# Shaping a nanobody against a primase/polymerase domain protein

Our target was a Streptomycetaceae protein containing a bifunctional DNA primase/polymerase N-terminal domain, and the sequence here may be just one domain of it. The site lay near its N-terminus, across two helices and their adjoining loops.

Target sequence: MADSSRAISWLLRAAPVPGSTLAEWNGRPDGSAELAVGVIWDVVRAELELGLEALDRLRLAGLAGPALCAVAERLVSVLVPVGTADSWSPAIAGVTTAGRGHPLRVPVPRVCHGPYHWLIPPDGSGYLTDPKRLRSALRHAQRVYATAVQAG

Starting nanobody: QVQLVESGGGSVQAGGSLRLSCAASGVTVSDYDVGWFRQAPGKQREFVAAINLRGGSLYYADSVKGRFTITRDNAKNTMYLQMDSLKPEDTAVYYCNAFQFIGDGEFELYWGQGTQVTVSS

Predicted structure:
Amino acid sequence: MADSSRAISWLLRAAPVPGSTLAEWNGRPDGSAELAVGVIWDVVRAELELGLEALDRLRLAGLAGPALCAVAERLVSVLVPVGTADSWSPAIAGVTTAGRGHPLRVPVPRVCHGPYHWLIPPDGSGYLTDPKRLRSALRHAQRVYATAVQAG
Amino acid sequence: QVQLVESGGGSVQAGGSLRLSCAASGVTVSDYDVGWFRQAPGKQREFVAAINLRGGSLYYADSVKGRFTITRDNAKNTMYLQMDSLKPEDTAVYYCNAFQFIGDGEFELYWGQGTQVTVSS
């Protein structure tokens, strides 16, 4: 099945003007477009190594939702329920959040490499990573890297 | 059979005005998000203005805010783009479109054939 059509339709629900998003995805060489954060999902952004470790842990448990990479920024963006940015406390070093009023540059679902690409693409189901489990995974990843840095 | 037909394009001097029309058949304009896009030669098609179905919210590209006005006339099944204070940078083929989510995981997107707007300095 072309999961792309369901995933595209789902992402378009975050687009103020869906036709503009479709045109941008088709026209840009990197296959990316800006979507509005805080409409159907919020974003948790982690430094690359931290985010990848957290996602690996969640993926092995079958709990990871859509997540993308911004290569130049060295960031992993994890899609989470609306409201997560408002309730994200306490702060985790190397982690920020974004809610309503912020854009996110998002590749079309089939893009799995390049400047902006999906690590775990959406499938159109609407599943999102649970914020409490994401916080736990990120805190565990911090301990792993803090221990590794100290050891050498 | 769905058709969107643009009209009202033409040549005008900088500072002038044009009004574009997009007549729809085979769809009821009030059931769709409707919008205007433009494409200059060798460039990507870019967003100009839109009316979203829910709430009737209006959106404009930054480059046209305050100069262009999108409206629709549901009785005539037609949408319009009033373009004032035109600049040479506005020269492009202008397209109207209609977008609607249909069911879970699908959408309809229709485009017109375009109308040329040329703004001379």

Nothing here was measured: every structure and outcome was computed. Numbering runs sequentially along each chain, without an antibody scheme, and all mutations were in the nanobody.

Let's begin with the starting interface. In CDR3, Phe99, Phe101 and Phe107 gathered around target Leu12. In CDR2, Ala50, Asn52 and Tyr59 met the target loop at Pro16 and Val17. Framework residues Phe37, Gln44 and Phe47 together covered target Val17, Gly19, Ser20 and Gly27.

## 1. Ile102→Val

Ile102→Val left predicted affinity about the same. Neither side chain made a lasting target contact, so the lost methyl group probably had little to do. The starting design remained the current lead.

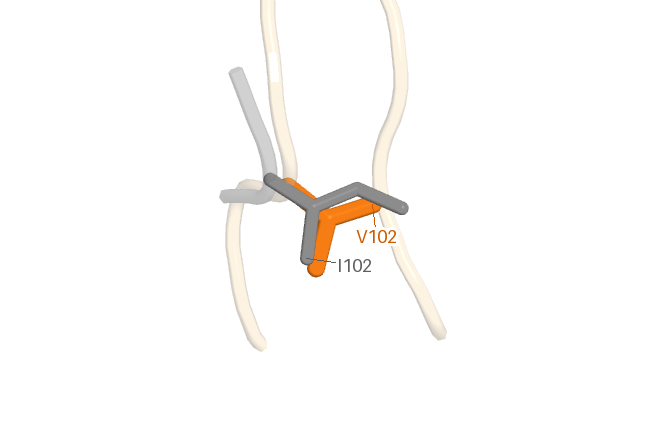
Ile102→Val, with no target residue near enough to draw; close-ups show old side chains in gray, new ones in orange and target residues in blue. Throughout, dashed lines are the polar contacts of just the one model drawn; the text goes by what most predictions agree on, which may be fewer bonds.

## 2. Phe99→Val

With Phe99→Val, predicted affinity was far lower. The ring had rested against target Leu12, Pro18 and Leu22, and the variant could not be placed reliably on the target. Valine is also hydrophobic, but presumably too short to span that patch.

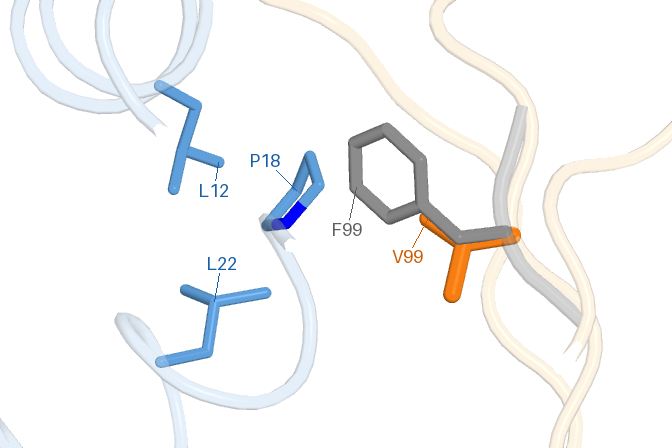
Phe99→Val overlaid on the earlier pose, beside target Leu12, Pro18 and Leu22.

## 3. Phe99→Leu + Gly105→Gln + Phe107→Ser

Phe99→Leu + Gly105→Gln + Phe107→Ser was predicted to bind far more weakly, and no dependable pose emerged. Phe107 had covered target Ile8, Ser9, Leu12 and Leu22, sharing both leucines with Phe99, while Gly105 had only grazed the first helix. Losing two rings is a plausible cause, though we cannot separate the three mutations.

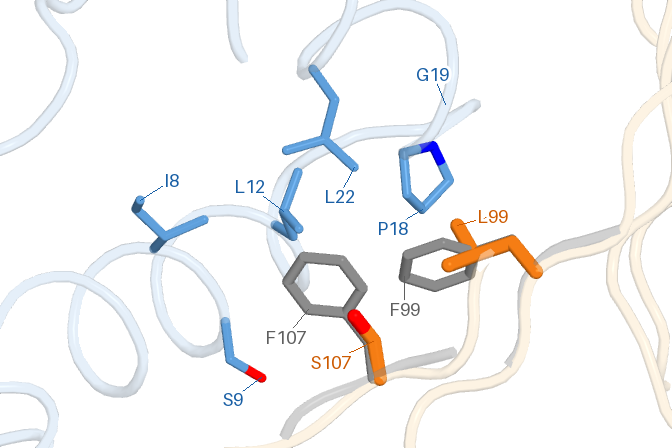
Phe99→Leu + Phe107→Ser overlaid on the earlier pose, near target Ile8, Leu12, Pro18 and Leu22.

## 4. Asn52→Met + Tyr59→Asn + Phe107→Tyr

Predicted affinity was lower for Asn52→Met + Tyr59→Asn + Phe107→Tyr. Position 52 traded a hydrogen bond to the target's Pro16 backbone for packing against neighboring Val17. Position 59 also lost target Pro16, while Tyr107 kept the old ring's partners. The loosened hold on that proline may have outweighed new contacts from Gln44 to target Arg28 and from Phe101 to target Pro18.

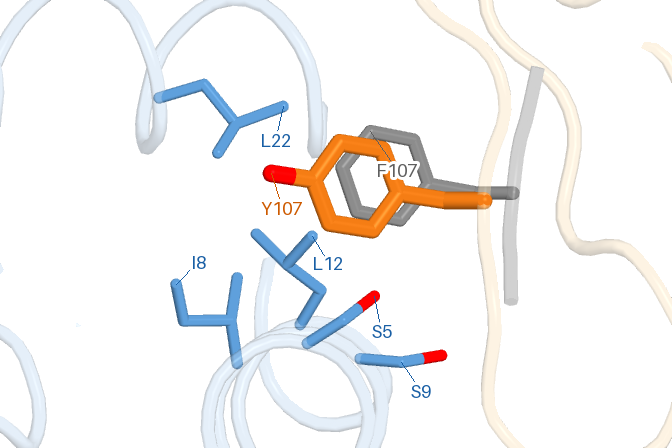
Phe107→Tyr with target Ser5, Ile8, Ser9, Leu12 and Leu22.

## 5. Glu106→Gly

Glu106→Gly was predicted to bind more tightly, and it became the current lead. Glutamate had only brushed target Ser9, whereas glycine hydrogen-bonded to it through the backbone. Phe101 also gained contact with target Pro18. How could removing a side chain help? Perhaps it let CDR3 settle closer to the helix.

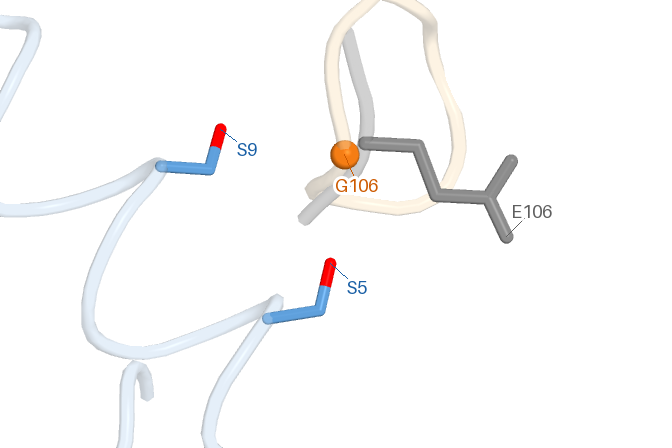
Glu106→Gly beside target Ser5 and Ser9.

## 6. Phe99→His + Phe101→Gln + Gly105→Leu

Phe99→His + Phe101→Gln + Gly105→Leu gave far lower predicted affinity, with no trustworthy pose. In the current lead, the two rings covered target Leu12, Arg13, Pro18 and Leu22, and the Gly105 backbone bonded to target Ser9. Polar replacements probably suited this largely greasy surface poorly, although leucine may also have disturbed the loop.

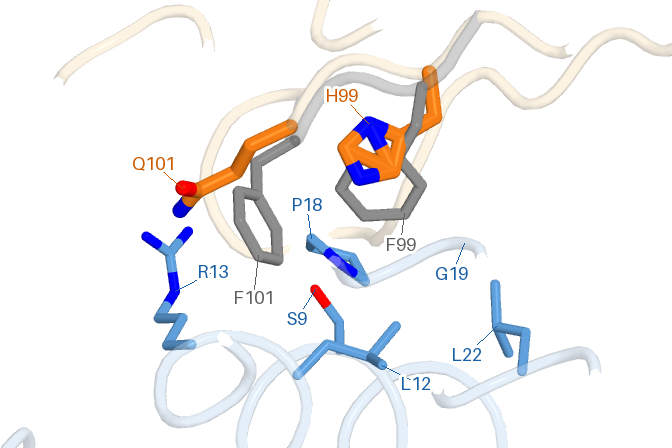
Phe99→His + Phe101→Gln overlaid on the earlier pose, near target Leu12, Arg13, Pro18 and Leu22.

## 7. Asn52→Arg + Gly105→Asp + Phe107→Tyr

With Asn52→Arg + Gly105→Asp + Phe107→Tyr, predicted affinity was higher, and all three joined Gly106 in the current lead.

Arg52 hydrogen-bonded to the backbone of target Ala15 as well as Pro16, and lay against target Pro16 and Pro18. Arginine's long reach and multiple donors suit exposed loop carbonyls. Asp105 exchanged glycine's bond to target Ser9 for packing and a salt bridge with target Arg6, while Tyr107 retained phenylalanine's contacts.

Elsewhere, the Gly103 backbone bonded to target Arg13, and Leu109 and Trp111 reached target Leu22 and Ala23, respectively. No single mutation can claim the gain; remember that Tyr107 also appeared in variant 4.

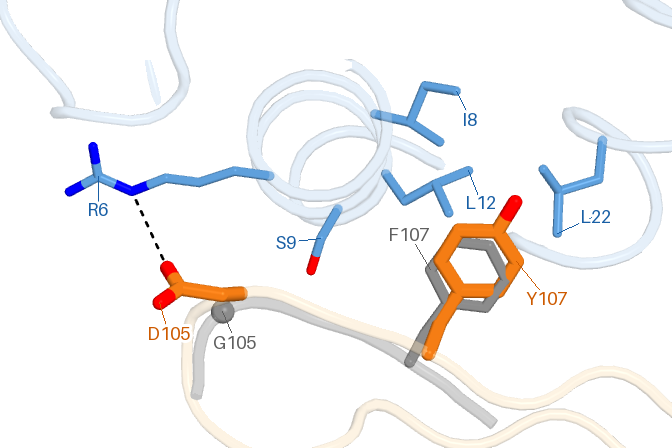
Gly105→Asp + Phe107→Tyr with target Arg6, Ile8, Ser9, Leu12 and Leu22.

## 8. Arg52→Phe + Phe99→Thr + Asp105→His

The variant Arg52→Phe + Phe99→Thr + Asp105→His was predicted to bind much more weakly, and its placement was uncertain. It removed the donors to the target's Ala15 and Pro16 backbone, a ring on target Leu12, and the negative charge facing target Arg6. Any of these losses could have contributed.

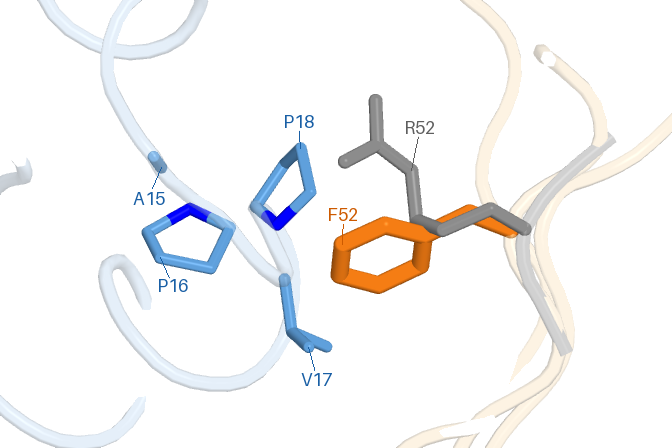
Arg52→Phe overlaid on the earlier pose, beside target Ala15, Pro16, Val17 and Pro18.

## 9. Gly106→Thr

Gly106→Thr made little difference to predicted affinity, so Gly106 stayed. Threonine kept the backbone bond to target Ser9 and added a hydrogen bond to target Ser5. Such bonds compete with water, which may explain the lack of benefit. Notice that glycine's special flexibility was apparently unnecessary.

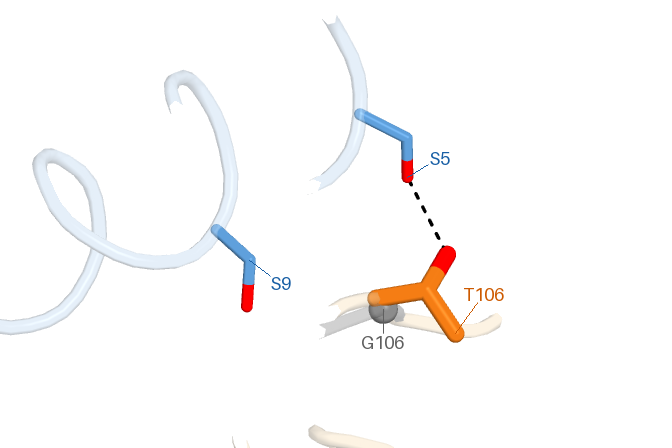
Gly106→Thr beside target Ser5 and Ser9.

## 10. Asp104→Glu

Predicted affinity held steady with Asp104→Glu, which was not kept. Both acids only skimmed target Ser9 and Arg13. Arg52 lost its bond to the target's Ala15 backbone, at no evident cost.

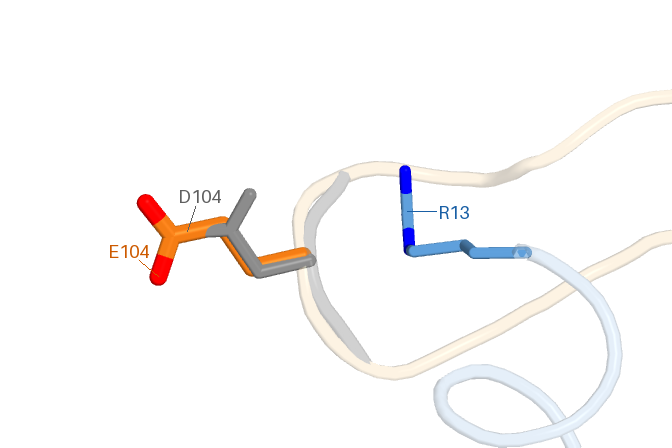
Asp104→Glu near target Arg13.

## 11. Asp105→Glu

Asp105→Glu was predicted to bind about as tightly as the current lead. Glutamate preserved the packing and salt bridge with target Arg6 and added a bond between their backbones. Either acid seemed able to serve, and Asp105 stayed.

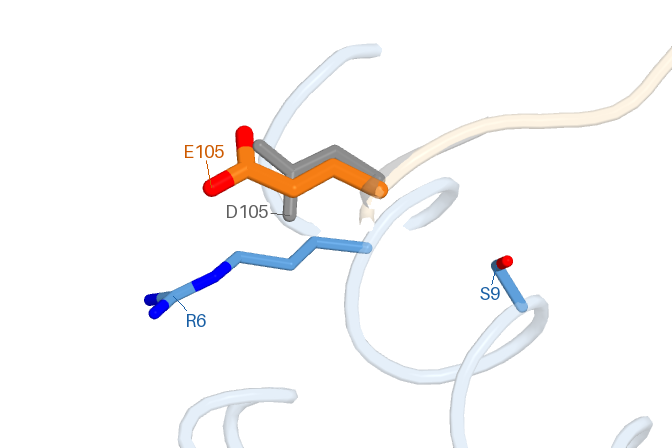
Asp105→Glu with target Arg6 and Ser9.

## 12. Arg54→Ile

After Arg54→Ile, predicted affinity was essentially unchanged, and the mutation was set aside. Neither residue engaged the target consistently. Once again, the bond from Arg52 to target Ala15 disappeared without a clear penalty.

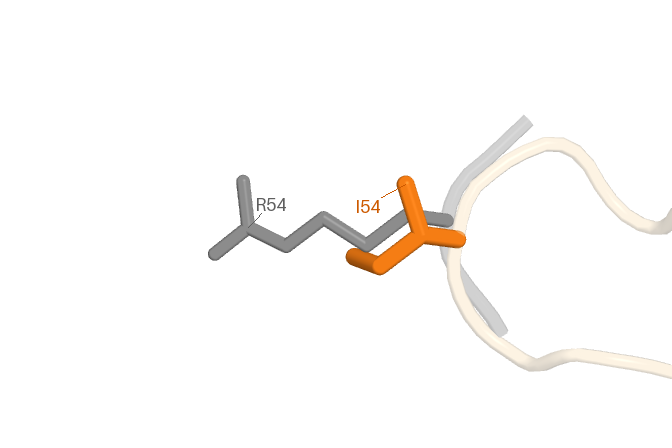
Arg54→Ile, with no target residue close enough to show.

## 13. Asp104→Ile

Asp104→Ile was predicted to bind more weakly. Both residues made only glancing contact with target Ser9 and Arg13, so contacts do not explain the drop. Since glutamate was tolerated, an acid may help through solvation or a longer-range attraction to that arginine.

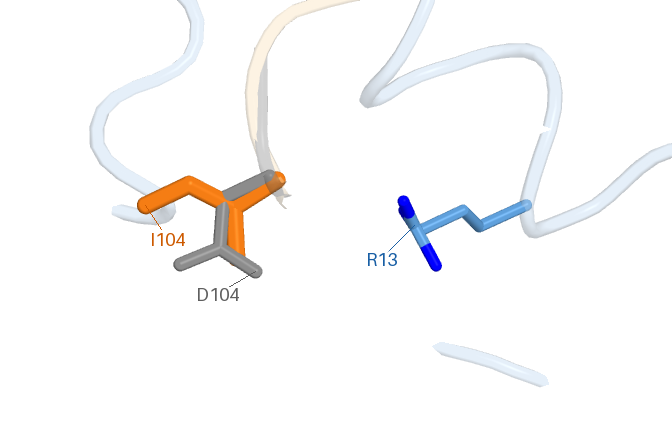
Asp104→Ile near target Arg13.

## 14. Tyr59→Met + Phe101→Lys + Tyr107→Leu

For Tyr59→Met + Phe101→Lys + Tyr107→Leu, predicted affinity was much lower, and no reliable pose was found. Tyr59 had touched target Val17, while Phe101 and Tyr107 had shared target Ser9 and Leu12. Removing three rings and putting a charge near hydrophobic surface probably undermined packing, but each mutation's share is unknown.

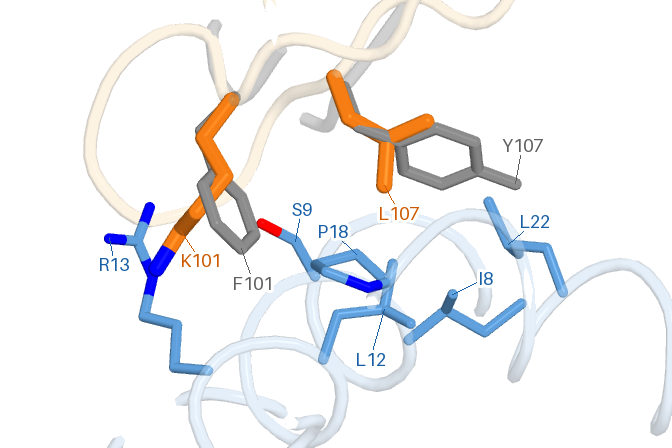
Phe101→Lys + Tyr107→Leu overlaid on the earlier pose, near target Ile8, Leu12, Arg13, Pro18 and Leu22.

## 15. Arg54→Thr + Gly55→Asp + Gly106→Ser

Arg54→Thr + Gly55→Asp + Gly106→Ser roughly matched the current lead in predicted affinity and did not replace it. Positions 54 and 55 still had no stable target contact. Serine, like glycine and threonine, maintained the backbone bond to target Ser9.

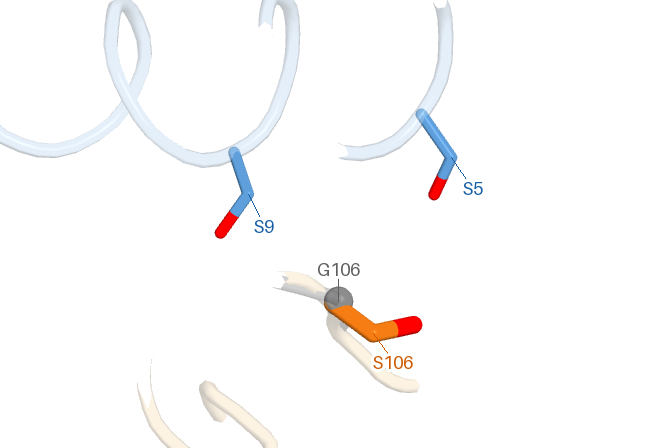
Gly106→Ser beside target Ser5 and Ser9.

## 16. Leu109→Glu

Leu109→Glu scarcely moved predicted affinity and was not retained. Packing on target Leu22 gave way to faint contact with target Gly19 and Leu22. Phe101 lost target Ser9 and Trp111 lost target Ala23, which suggests that these contacts were all secondary.

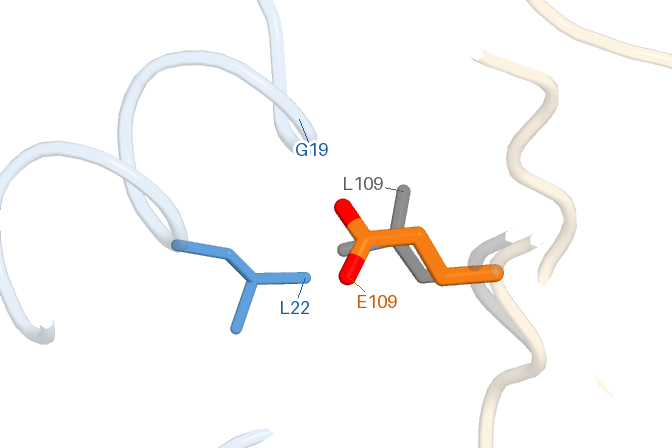
Leu109→Glu with target Gly19 and Leu22.

## 17. Leu109→Met

With Leu109→Met, the nanobody was predicted to bind about equally well. Methionine, similarly hydrophobic, leaned on target Leu22 as leucine had, and the current lead stood.

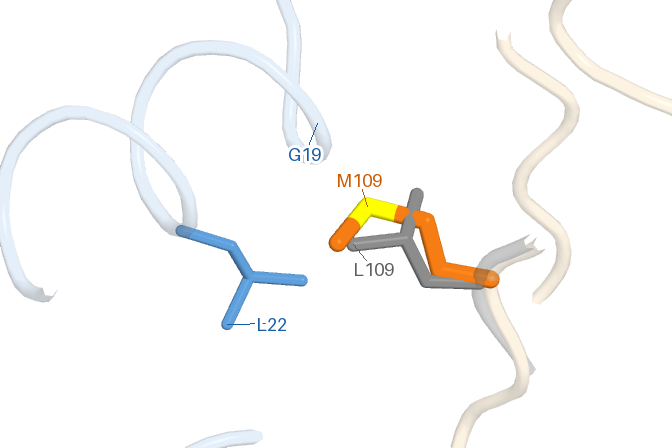
Leu109→Met with target Gly19 and Leu22.

## What the predictions favored

The best design was variant 7, carrying Asn52→Arg + Gly105→Asp + Glu106→Gly + Phe107→Tyr. Its predicted affinity was far higher than the starting design's, and its interface was modelled with confidence.

Final nanobody: QVQLVESGGGSVQAGGSLRLSCAASGVTVSDYDVGWFRQAPGKQREFVAAIRLRGGSLYYADSVKGRFTITRDNAKNTMYLQMDSLKPEDTAVYYCNAFQFIGDDGYELYWGQGTQVTVSS

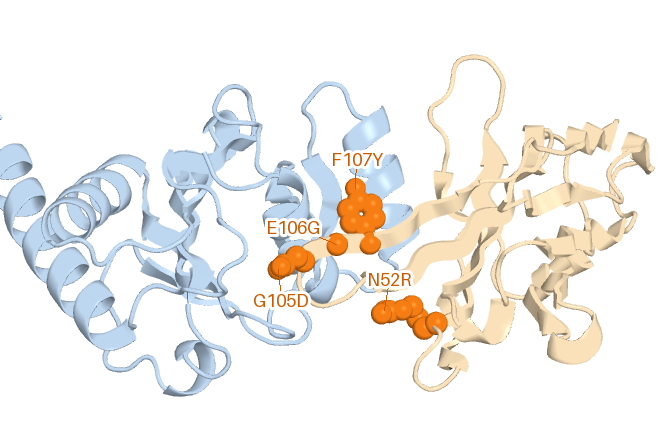
The final complex, with the target pale blue, the nanobody pale orange and side chains that differ from the start as orange spheres.

So what did this target want? The predictions favored aromatic rings over the hydrophobic patch around target Leu12, Pro18 and Leu22: phenylalanine at binder positions 99 and 101, and tyrosine or phenylalanine at 107. Of these positions, only 99 was tested alone.

Around that core, they favored a combination that included Arg52 against the target's loop backbone and an acid at 105 facing target Arg6. Glycine, serine or threonine suited 106, each allowing a backbone bond to target Ser9, and either acid suited 104. Binder positions 54, 55, 102 and 109 tolerated the changes tried.

The predictions argued against the original glutamate at 106, isoleucine at 104, and the combination that loosened CDR2's hold on target Pro16. Above all, they argued against replacing the core rings with smaller aliphatic, strongly polar or charged side chains.